A phenylalanine on a loop of the target, next to a tyrosine and amid lysines and arginines, marks the site for this 64-residue minibinder. The target is a BPL/LPL catalytic domain-containing protein from Planctomycetia. Every structure and every effect on binding described here is computed, not measured.

Target sequence: MDRSNGLEIDTILLIEDEPTTGAWNMAVDDALLETPLTPGTAVLRLYRWSPACLSLGYFQSVQQRLSHLDSRELECVRRTSGGGAILHDQELTYSFIFSSDGLNATQIHALYDVFHDSLIRVLREMGIQATKCQNPTVIPAKEKPFLCFLRRSAGDVLLDDYKIVGSAQRRSREQVLQHGSILLQQSQWASELPGIFELSQVDLTSLQWVGNWLDLLNQEFHCKLSSYSLSHGQLKSAHKTESKKFLNPDWTNKR

Starting binder: FSLTVDYDLLDEEQRDDFQDAIDFFKENGLDSSGGIQQLYDFIADFKEKVREKNGIDVEVIVDF

Predicted structure:
Amino acid sequence: MDRSNGLEIDTILLIEDEPTTGAWNMAVDDALLETPLTPGTAVLRLYRWSPACLSLGYFQSVQQRLSHLDSRELECVRRTSGGGAILHDQELTYSFIFSSDGLNATQIHALYDVFHDSLIRVLREMGIQATKCQNPTVIPAKEKPFLCFLRRSAGDVLLDDYKIVGSAQRRSREQVLQHGSILLQQSQWASELPGIFELSQVDLTSLQWVGNWLDLLNQEFHCKLSSYSLSHGQLKSAHKTESKKFLNPDWTNKR
Amino acid sequence: FSLTVDYDLLDEEQRDDFQDAIDFFKENGLDSSGGIQQLYDFIADFKEKVREKNGIDVEVIVDF
């Protein structure tokens, strides 16, 4: 019925990146968030991670990773968004940067459902019966699992009671970064987390399904896609942020 | 909203950590899914850390 999130854009600038390091992935998203958008546009970046990387939520203690033995040797970054730790390996990651100018808090929050509902729909079109988490059990902070994908929030995407998509937002000035992970298959470094393949026997790692998902997003926003690459200024900003923040132990270990 | 604690009961590192949390929640708001829960999770963790290091139970006041 009402699909109005209040976001009025005519173009999504699409970036499809090759897999790269966690520090670079975070630095690119930060550079995109910190660059003023052209009016009428939003940016959608689709990417993967190589090598596998552990990301810590903004408030997580770096010492908490010691409890997760299988990932202890992986590269680690600290995200600018909250939440639990994510093992980035066998996933597709999206980041969506949009202007919050003229949007209220409810409209900004509705972007979670726009992306999660479109993912549920494209998955169902492939026979994968994903659902949206409703009324999750509230768990005390010290009892919450270390890994984000063992946690539950309203709106998370589930398959057979396992979380397969989760997203978070970070704001800066009048722009918002929403990013999320879609678990395509299980990672050897987090074997407690099945992906879509283990749960459905459908292998989505070829990414041939993504075009259909993008069509649903274009329908939701009444917009078009335009291929985009980072500007020279954005690349310079990403290199600086990578060096000063995401490769810097002072940032990663600040908690 | 406002988030307060008696800074005289905290060391410099704890004050910095508390102020960083205030800045984070003011910039990002509490309206995201789980935002208020994340705030209360921070408070619980912060109070436990102060109890472990300083031996006291500090009061943290949230005012909406």
């Amino acid at each position: 019925m009402d699909r109005s999130n209040g976001l009025e854009i005519d173009t999504i600038l699409l970036i499809e990146d090759e897999p790269t390091t966690g520090a670079w992935n975070m630095a690119v998203d930060d550079a995109l968030l910190e660059t003023p958008l052209t009016p009428g546009t939003a940016v959608l970046r689709l990417y993967r991670w190589s090598p596998a990387c552990l990301s810590l939520g903004y408030f997580q203690s770096v010492q908490q990773r010691l409890s997760h033995l299988d990932s202890r040797e992986l590269e680690c970054v600290r995200r600018t968004s909250g939440g639990g730790a994510i093992l980035h390996d066998q996933e597709l990651t999206y980041s969506f940067i949009f202007s919050s100018d003229g949007l209220n808090a409810t409209q900004i929050h509705a972007l979670y459902d726009v992306f999660h509902d479109s993912l549920i729909r494209v998955l169902r079109e492939m026979g994968i019966q994903a659902t949206k988490c409703q009324n999750p059990t509230v768990i005390p902070a010290k009892e919450k699992p270390f890994l984000c994908f063992l946690r539950r929030s309203a709106g998370d995407v589930l398959l057979d009671d396992y979380k397969i998509v989760g997203s978070a937002q970070r704001r800066s000035r009048e722009q918002v970064l929403q990013h999320g992970s879609i678990l395509l298959q299980q990672s050897q470094w987090a074997s407690e987390l099945p992906g879509i393949f283990e749960l459905s026997q459908v292998d989505l790692t070829s990414l041939q399904w993504v075009g259909n998902w993008l069509d649903l997003l274009n329908q939701e926003f009444h917009c078009k896609l335009s291929s985009y690459s980072l500007s020279h200024g954005q690349l310079k900003s990403a290199h600086k942020t990578e060096s000063k923040k995401f490769l810097n132990p002072d940032w990663t270990n600040k908690r | 909203f406002s988030l307060t604690v008696d800074y005289d009961l905290l060391d410099e590192e704890q004050r910095d950590d508390f102020q960083d949390a205030i800045d984070f929640f003011k910039e990002n708001g509490l309206d995201s899914s789980g935002g208020i829960q994340q705030l209360y999770d921070f408070i619980a963790d912060f109070k436990e850390k102060v109890r472990e290091k300083n031996g006291i139970d500090v009061e943290v006041i949230v005012d909406f």

That phenylalanine is the target's F59. Around it lie the binder's A21, F24 and F25 from helix 1, and Q38 and F42 from helix 2. Each round alters the running best, and its replacements are carried forward only if the result ranks better.

What happens with F24V in helix 1 and S32N in the loop between the helices? Predicted binding is reduced. Binder F24 lay against the target's Y58 and F59, while S32 only grazed the target's H109. The variant cannot be placed reliably, so its contacts are unknown. Valine may be too small to stand in for the ring, though the two replacements are not separated here.

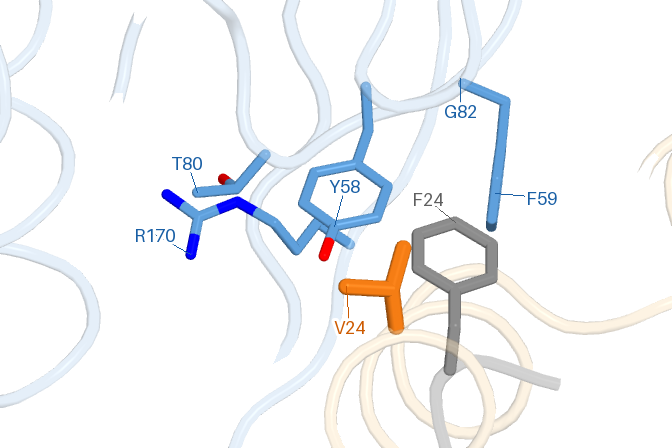
F24V is shown with target Y58, F59 and R170, with the old side chain in gray, the new one in orange and target residues in blue. These views use one predicted model apiece and draw its polar contacts as dashes; the text counts only contacts that most of the models share.

How does the binder fare with D17N in helix 1 and S32A in the loop? Predicted binding is essentially unchanged, and neither is kept. The salt bridge from D17 to the target's R255 becomes a hydrogen bond, and A32 has no lasting contact. A neutral polar partner for R255 seems adequate.

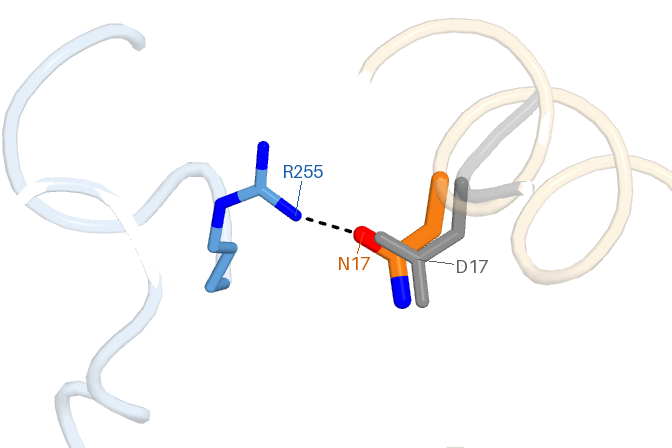
D17N is shown beside target R255.

What if N28E in helix 1 is paired with Q37R in helix 2? The design ranks far worse. N28 was hydrogen-bonded to the backbone of target R171, and Q37 skimmed target V138 and K144. No dependable arrangement emerges for the variant. Glutamate lacks asparagine's hydrogen-bond donor, and arginine brings positive charge toward a lysine, so either could contribute.

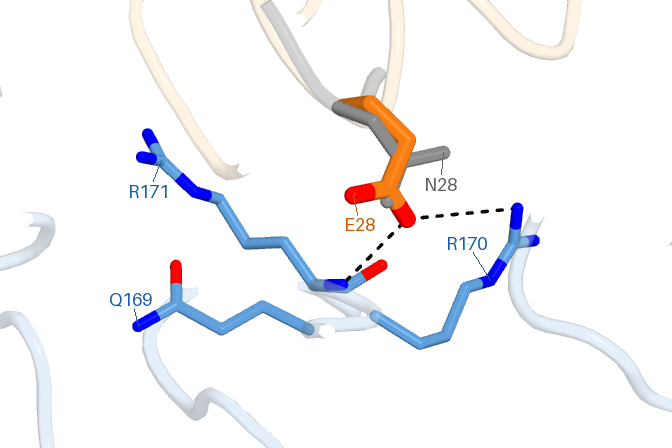
N28E is shown with target Q169, R170 and R171.

Does a lysine suit position 28, when N28K comes with D31W in the loop? Predicted affinity is much lower. The replacements remove the amide that met the target's R171 backbone and the small acid that rested on its A105. Both new side chains are larger and may fit poorly, but the modelled complex is too uncertain to tell.

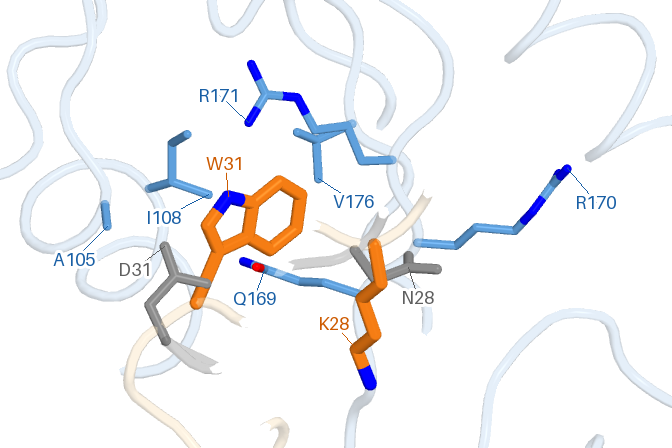
D31W and N28K are shown with target A105, I108, R170 and R171.

What does one extra methylene do, with D20E in helix 1? This single replacement is computed to be strongly unfavorable. D20 lay against the target's Y58, hydrogen-bonded to it, and formed salt bridges with target K254 and R255. With glutamate, the binder has no trustworthy placement. Since the charge is the same, the network probably depends on aspartate's shorter reach.

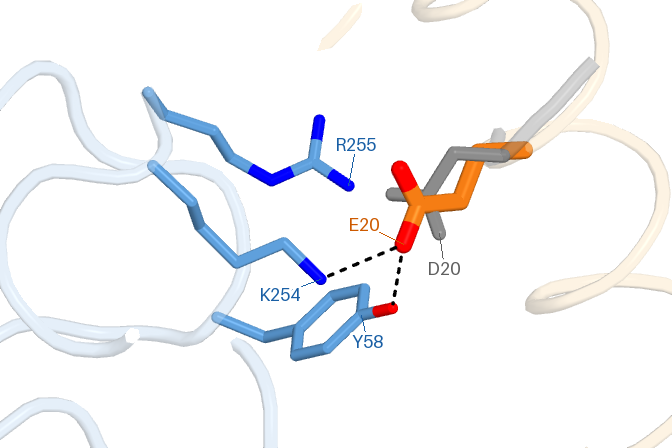
D20E is shown among target Y58, K254 and R255.

How does an acid in helix 2, Q37E, compare with the amide? Predicted binding is improved, and this becomes the running best. Where glutamine hardly reached the target's K144, glutamate forms a salt bridge with it, a likely source of the gain. Elsewhere, the backbone of binder N28 picks up a hydrogen bond to target R171.

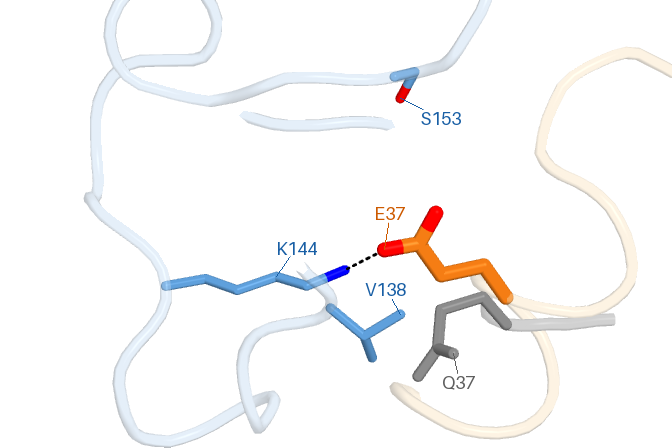
Q37E is shown with target V138, K144 and S153.

And if that charge is reversed, with E37K? The variant is predicted to bind worse, so E37 stays. The salt bridge gives way to a positive charge close to target K144, and binder D41 loses its contact with target A141. Acid, amide and base thus fall in the order one would expect beside a lysine.

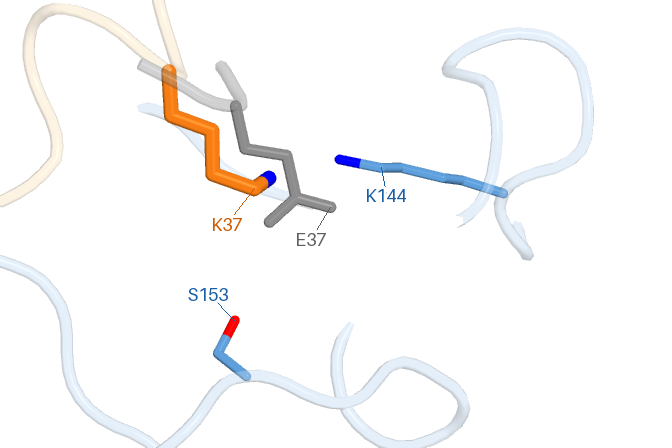
E37K is shown with target K144 and S153.

What comes of S32N in the loop together with Q38E in helix 2? The pair ranks better, and both join the running best. Q38 had only a light touch on the target's F59, G82 and G83. E38 settles against F59 and G82 and hydrogen-bonds to the G83 backbone, as carboxylates readily do with exposed backbone NH groups. N32 holds no steady contact in this model, which points toward E38, although no variant isolates it.

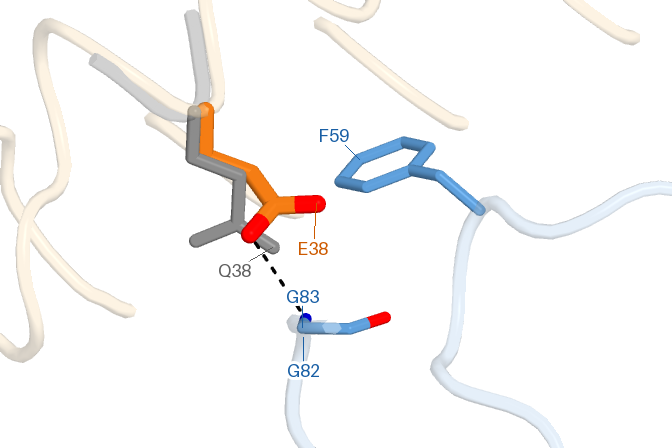
Q38E is shown with target F59, G82 and G83.

How does helix 1 respond when its neighboring rings change, with F24Y and F25L? Predicted binding is sharply reduced. Y24 keeps the contacts with target Y58 and F59, adds R170, and hydrogen-bonds to the G82 backbone. L25 still meets F59, and binder N32 now leans on target R171. These contacts do not explain the loss, a reminder that added contacts need not improve a design.

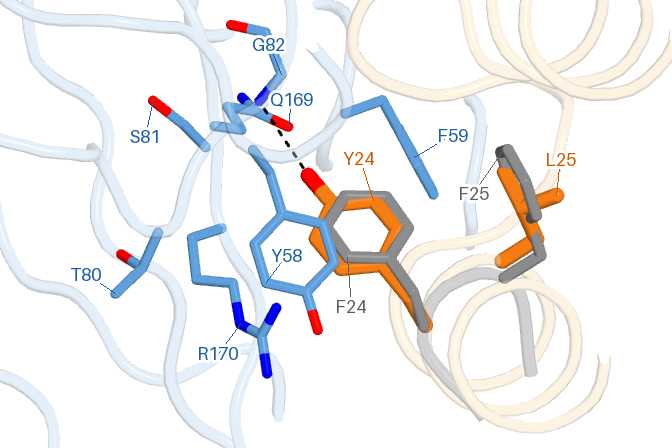
F24Y and F25L are shown with target Y58, F59, G82 and R170.

What if two glycines in helix 2 acquire side chains, through G34Q and G35M? Predicted affinity is higher, and both are carried forward. Neither glycine had a persistent partner. Q34 now lies against the target's H109 and Y112 and hydrogen-bonds to Y112, while M35 makes no stable target contact. The gain may come from this added patch, from replacing flexible glycines with residues that favor a helix, or from both.

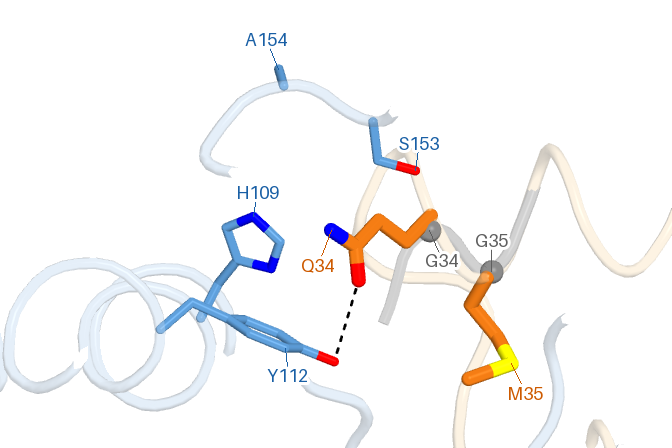
G34Q and G35M are shown with target H109, Y112, S153 and A154.

Suppose a ring leaves helix 1 and another enters helix 2, as F24Q and D45W: what then? This round ranks far below the running best. Q24 still touches target Y58 and F59, and hydrogen-bonds to R170, which the ring had rested against. D45 only brushed target A141 and K142, whereas W45 lies on Q64 and K142. Binder E48 gains a salt bridge to K142, but binder R51 comes close to that same positive charge, and F42 leaves target F59. A thinner aromatic cover over F59 is one plausible cause.

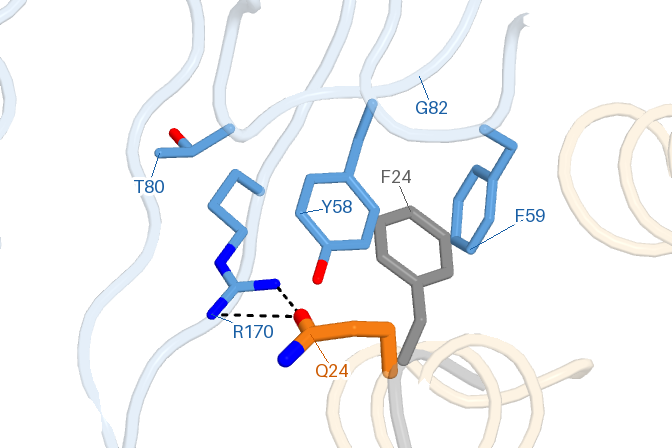
F24Q is shown with target Y58, F59 and R170.

What is the effect of D20T in helix 1 with E38D in helix 2? The design is predicted to bind much worse. T20 gives up the salt bridges to target K254 and R255 and the hydrogen bond to Y58. The shorter D38 still holds target G82 and G83 but misses F59. Binder Q34 and D41 also lose some packing, and new contacts with target A168 and R255 apparently do not compensate. Either replacement could be responsible.

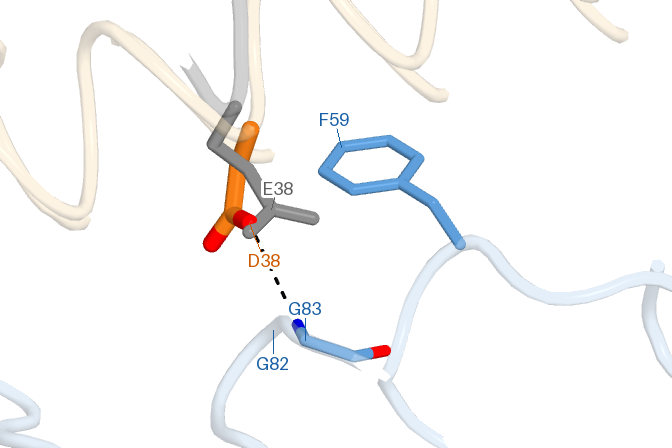
E38D is shown with target F59, G82 and G83.

How does a larger side chain fare in helix 1, with A21Y? Predicted affinity is far lower. Tyrosine contacts the target's F59, as alanine did, but binder F42 no longer does. The likely reading is crowding: a small residue at 21 leaves room for helix 2 to reach the same ring.

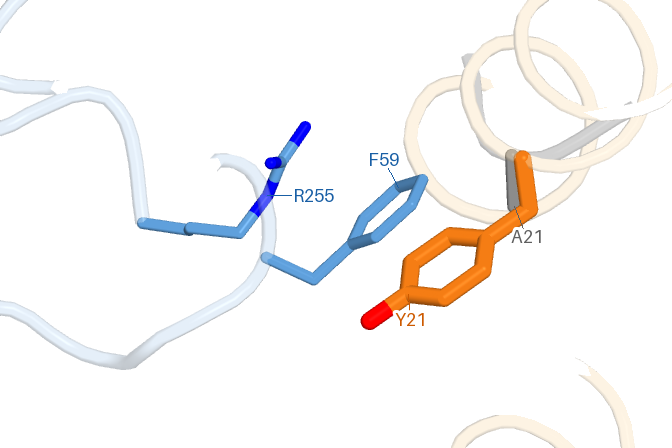
A21Y is shown with target F59 and R255.

What happens when D20T is combined instead with E27D, also in helix 1? The combination is computed to be highly unfavorable. T20 rests on target Y58 without aspartate's hydrogen bond or salt bridges. D27 keeps the salt bridge to target R170 but loses touch with S172. Meanwhile target R255 gains contact with binder F42 and a salt bridge to D45, with the like-charged K49 nearby. Both rounds containing T20 suggest that the D20 network matters, though neither tests threonine alone.

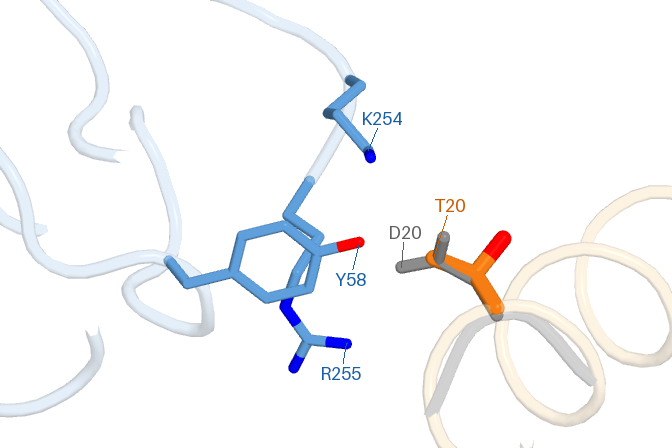
D20T is shown among target Y58, K254 and R255.

Where do the adjacent helix 1 replacements E27Y and N28E lead? Predicted binding is greatly reduced. Y27 trades the salt bridge with target R170 for hydrogen bonds to S172 and the R173 backbone. E28 preserves the hydrogen bonding with target R171 and adds contact with R170. The lost ion pair may matter, but so may the loss of asparagine, since every variant lacking N28 has fared badly.

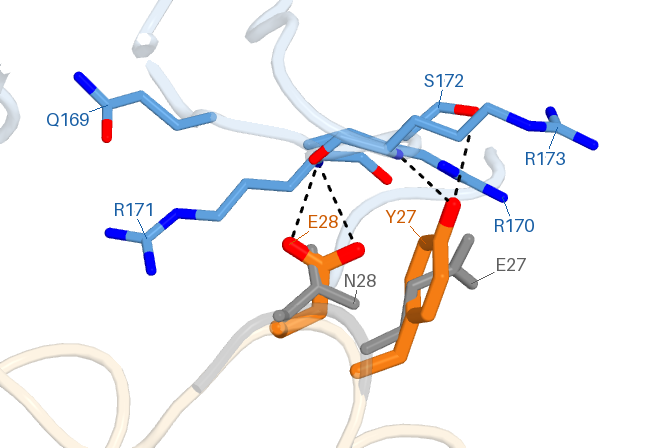
E27Y and N28E are shown with target R170, R171, S172 and R173.

What about an arginine in each helix, F25R and E38R? The variant ranks far worse. F25 and E38 both lay against target F59, with E38 also bonded to the G83 backbone, and the new complex cannot be modelled with confidence. Arginine is a poor mimic of a phenyl ring or a carboxylate, and extra positive charge probably suits this basic site badly.

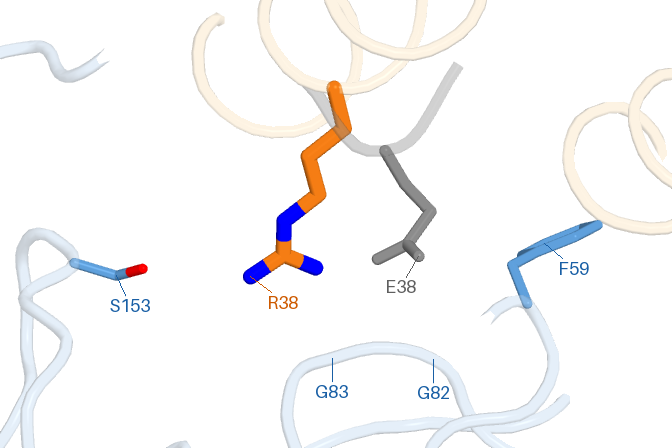
E38R is shown with target F59, G82, G83 and S153.

The best design overall carries S32N, G34Q, G35M, Q37E and Q38E. It ranks far better than the starting binder, and its interface is predicted with confidence.

Final binder: FSLTVDYDLLDEEQRDDFQDAIDFFKENGLDNSQMIEELYDFIADFKEKVREKNGIDVEVIVDF

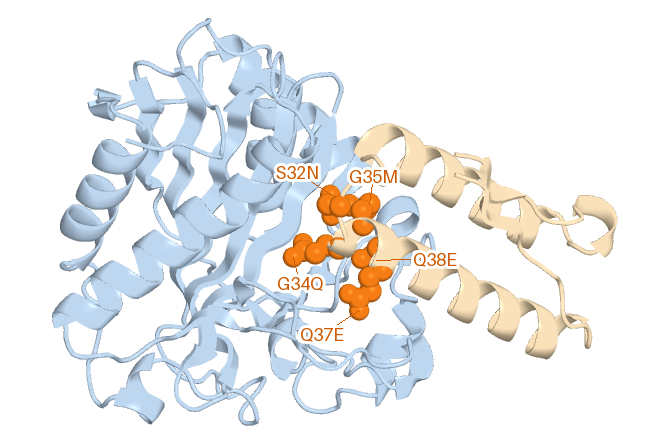
The whole final complex is shown with the target in pale blue, the binder in pale orange and the side chains that differ from the start as orange spheres.

The predictions favor a binder that encloses the target's F59 with phenylalanines at 24, 25 and 42 and a small alanine at 21. Around this core they favor acids facing the target's bases: aspartate at 20 for K254 and R255, with a hydrogen bond to Y58; glutamate at 27 for R170; and glutamate at 37 with aspartate at 41 for K144. Glutamate at 38 reaches both F59 and the target's G83 backbone, asparagine at 28 meets its R171 backbone, and glutamine at 34 extends the interface to its H109 and Y112. Binder positions 17 and 32 appear more tolerant.

The clearest things to avoid, each tested alone, are a longer acid at 20, a bulky ring at 21 and a positive charge at 37. Paired replacements argue less directly against changing the rings at 24 and 25, replacing the asparagine at 28, or shortening or removing the acids at 27 and 38. In these predictions, a side chain needs a suitable length as well as a suitable charge.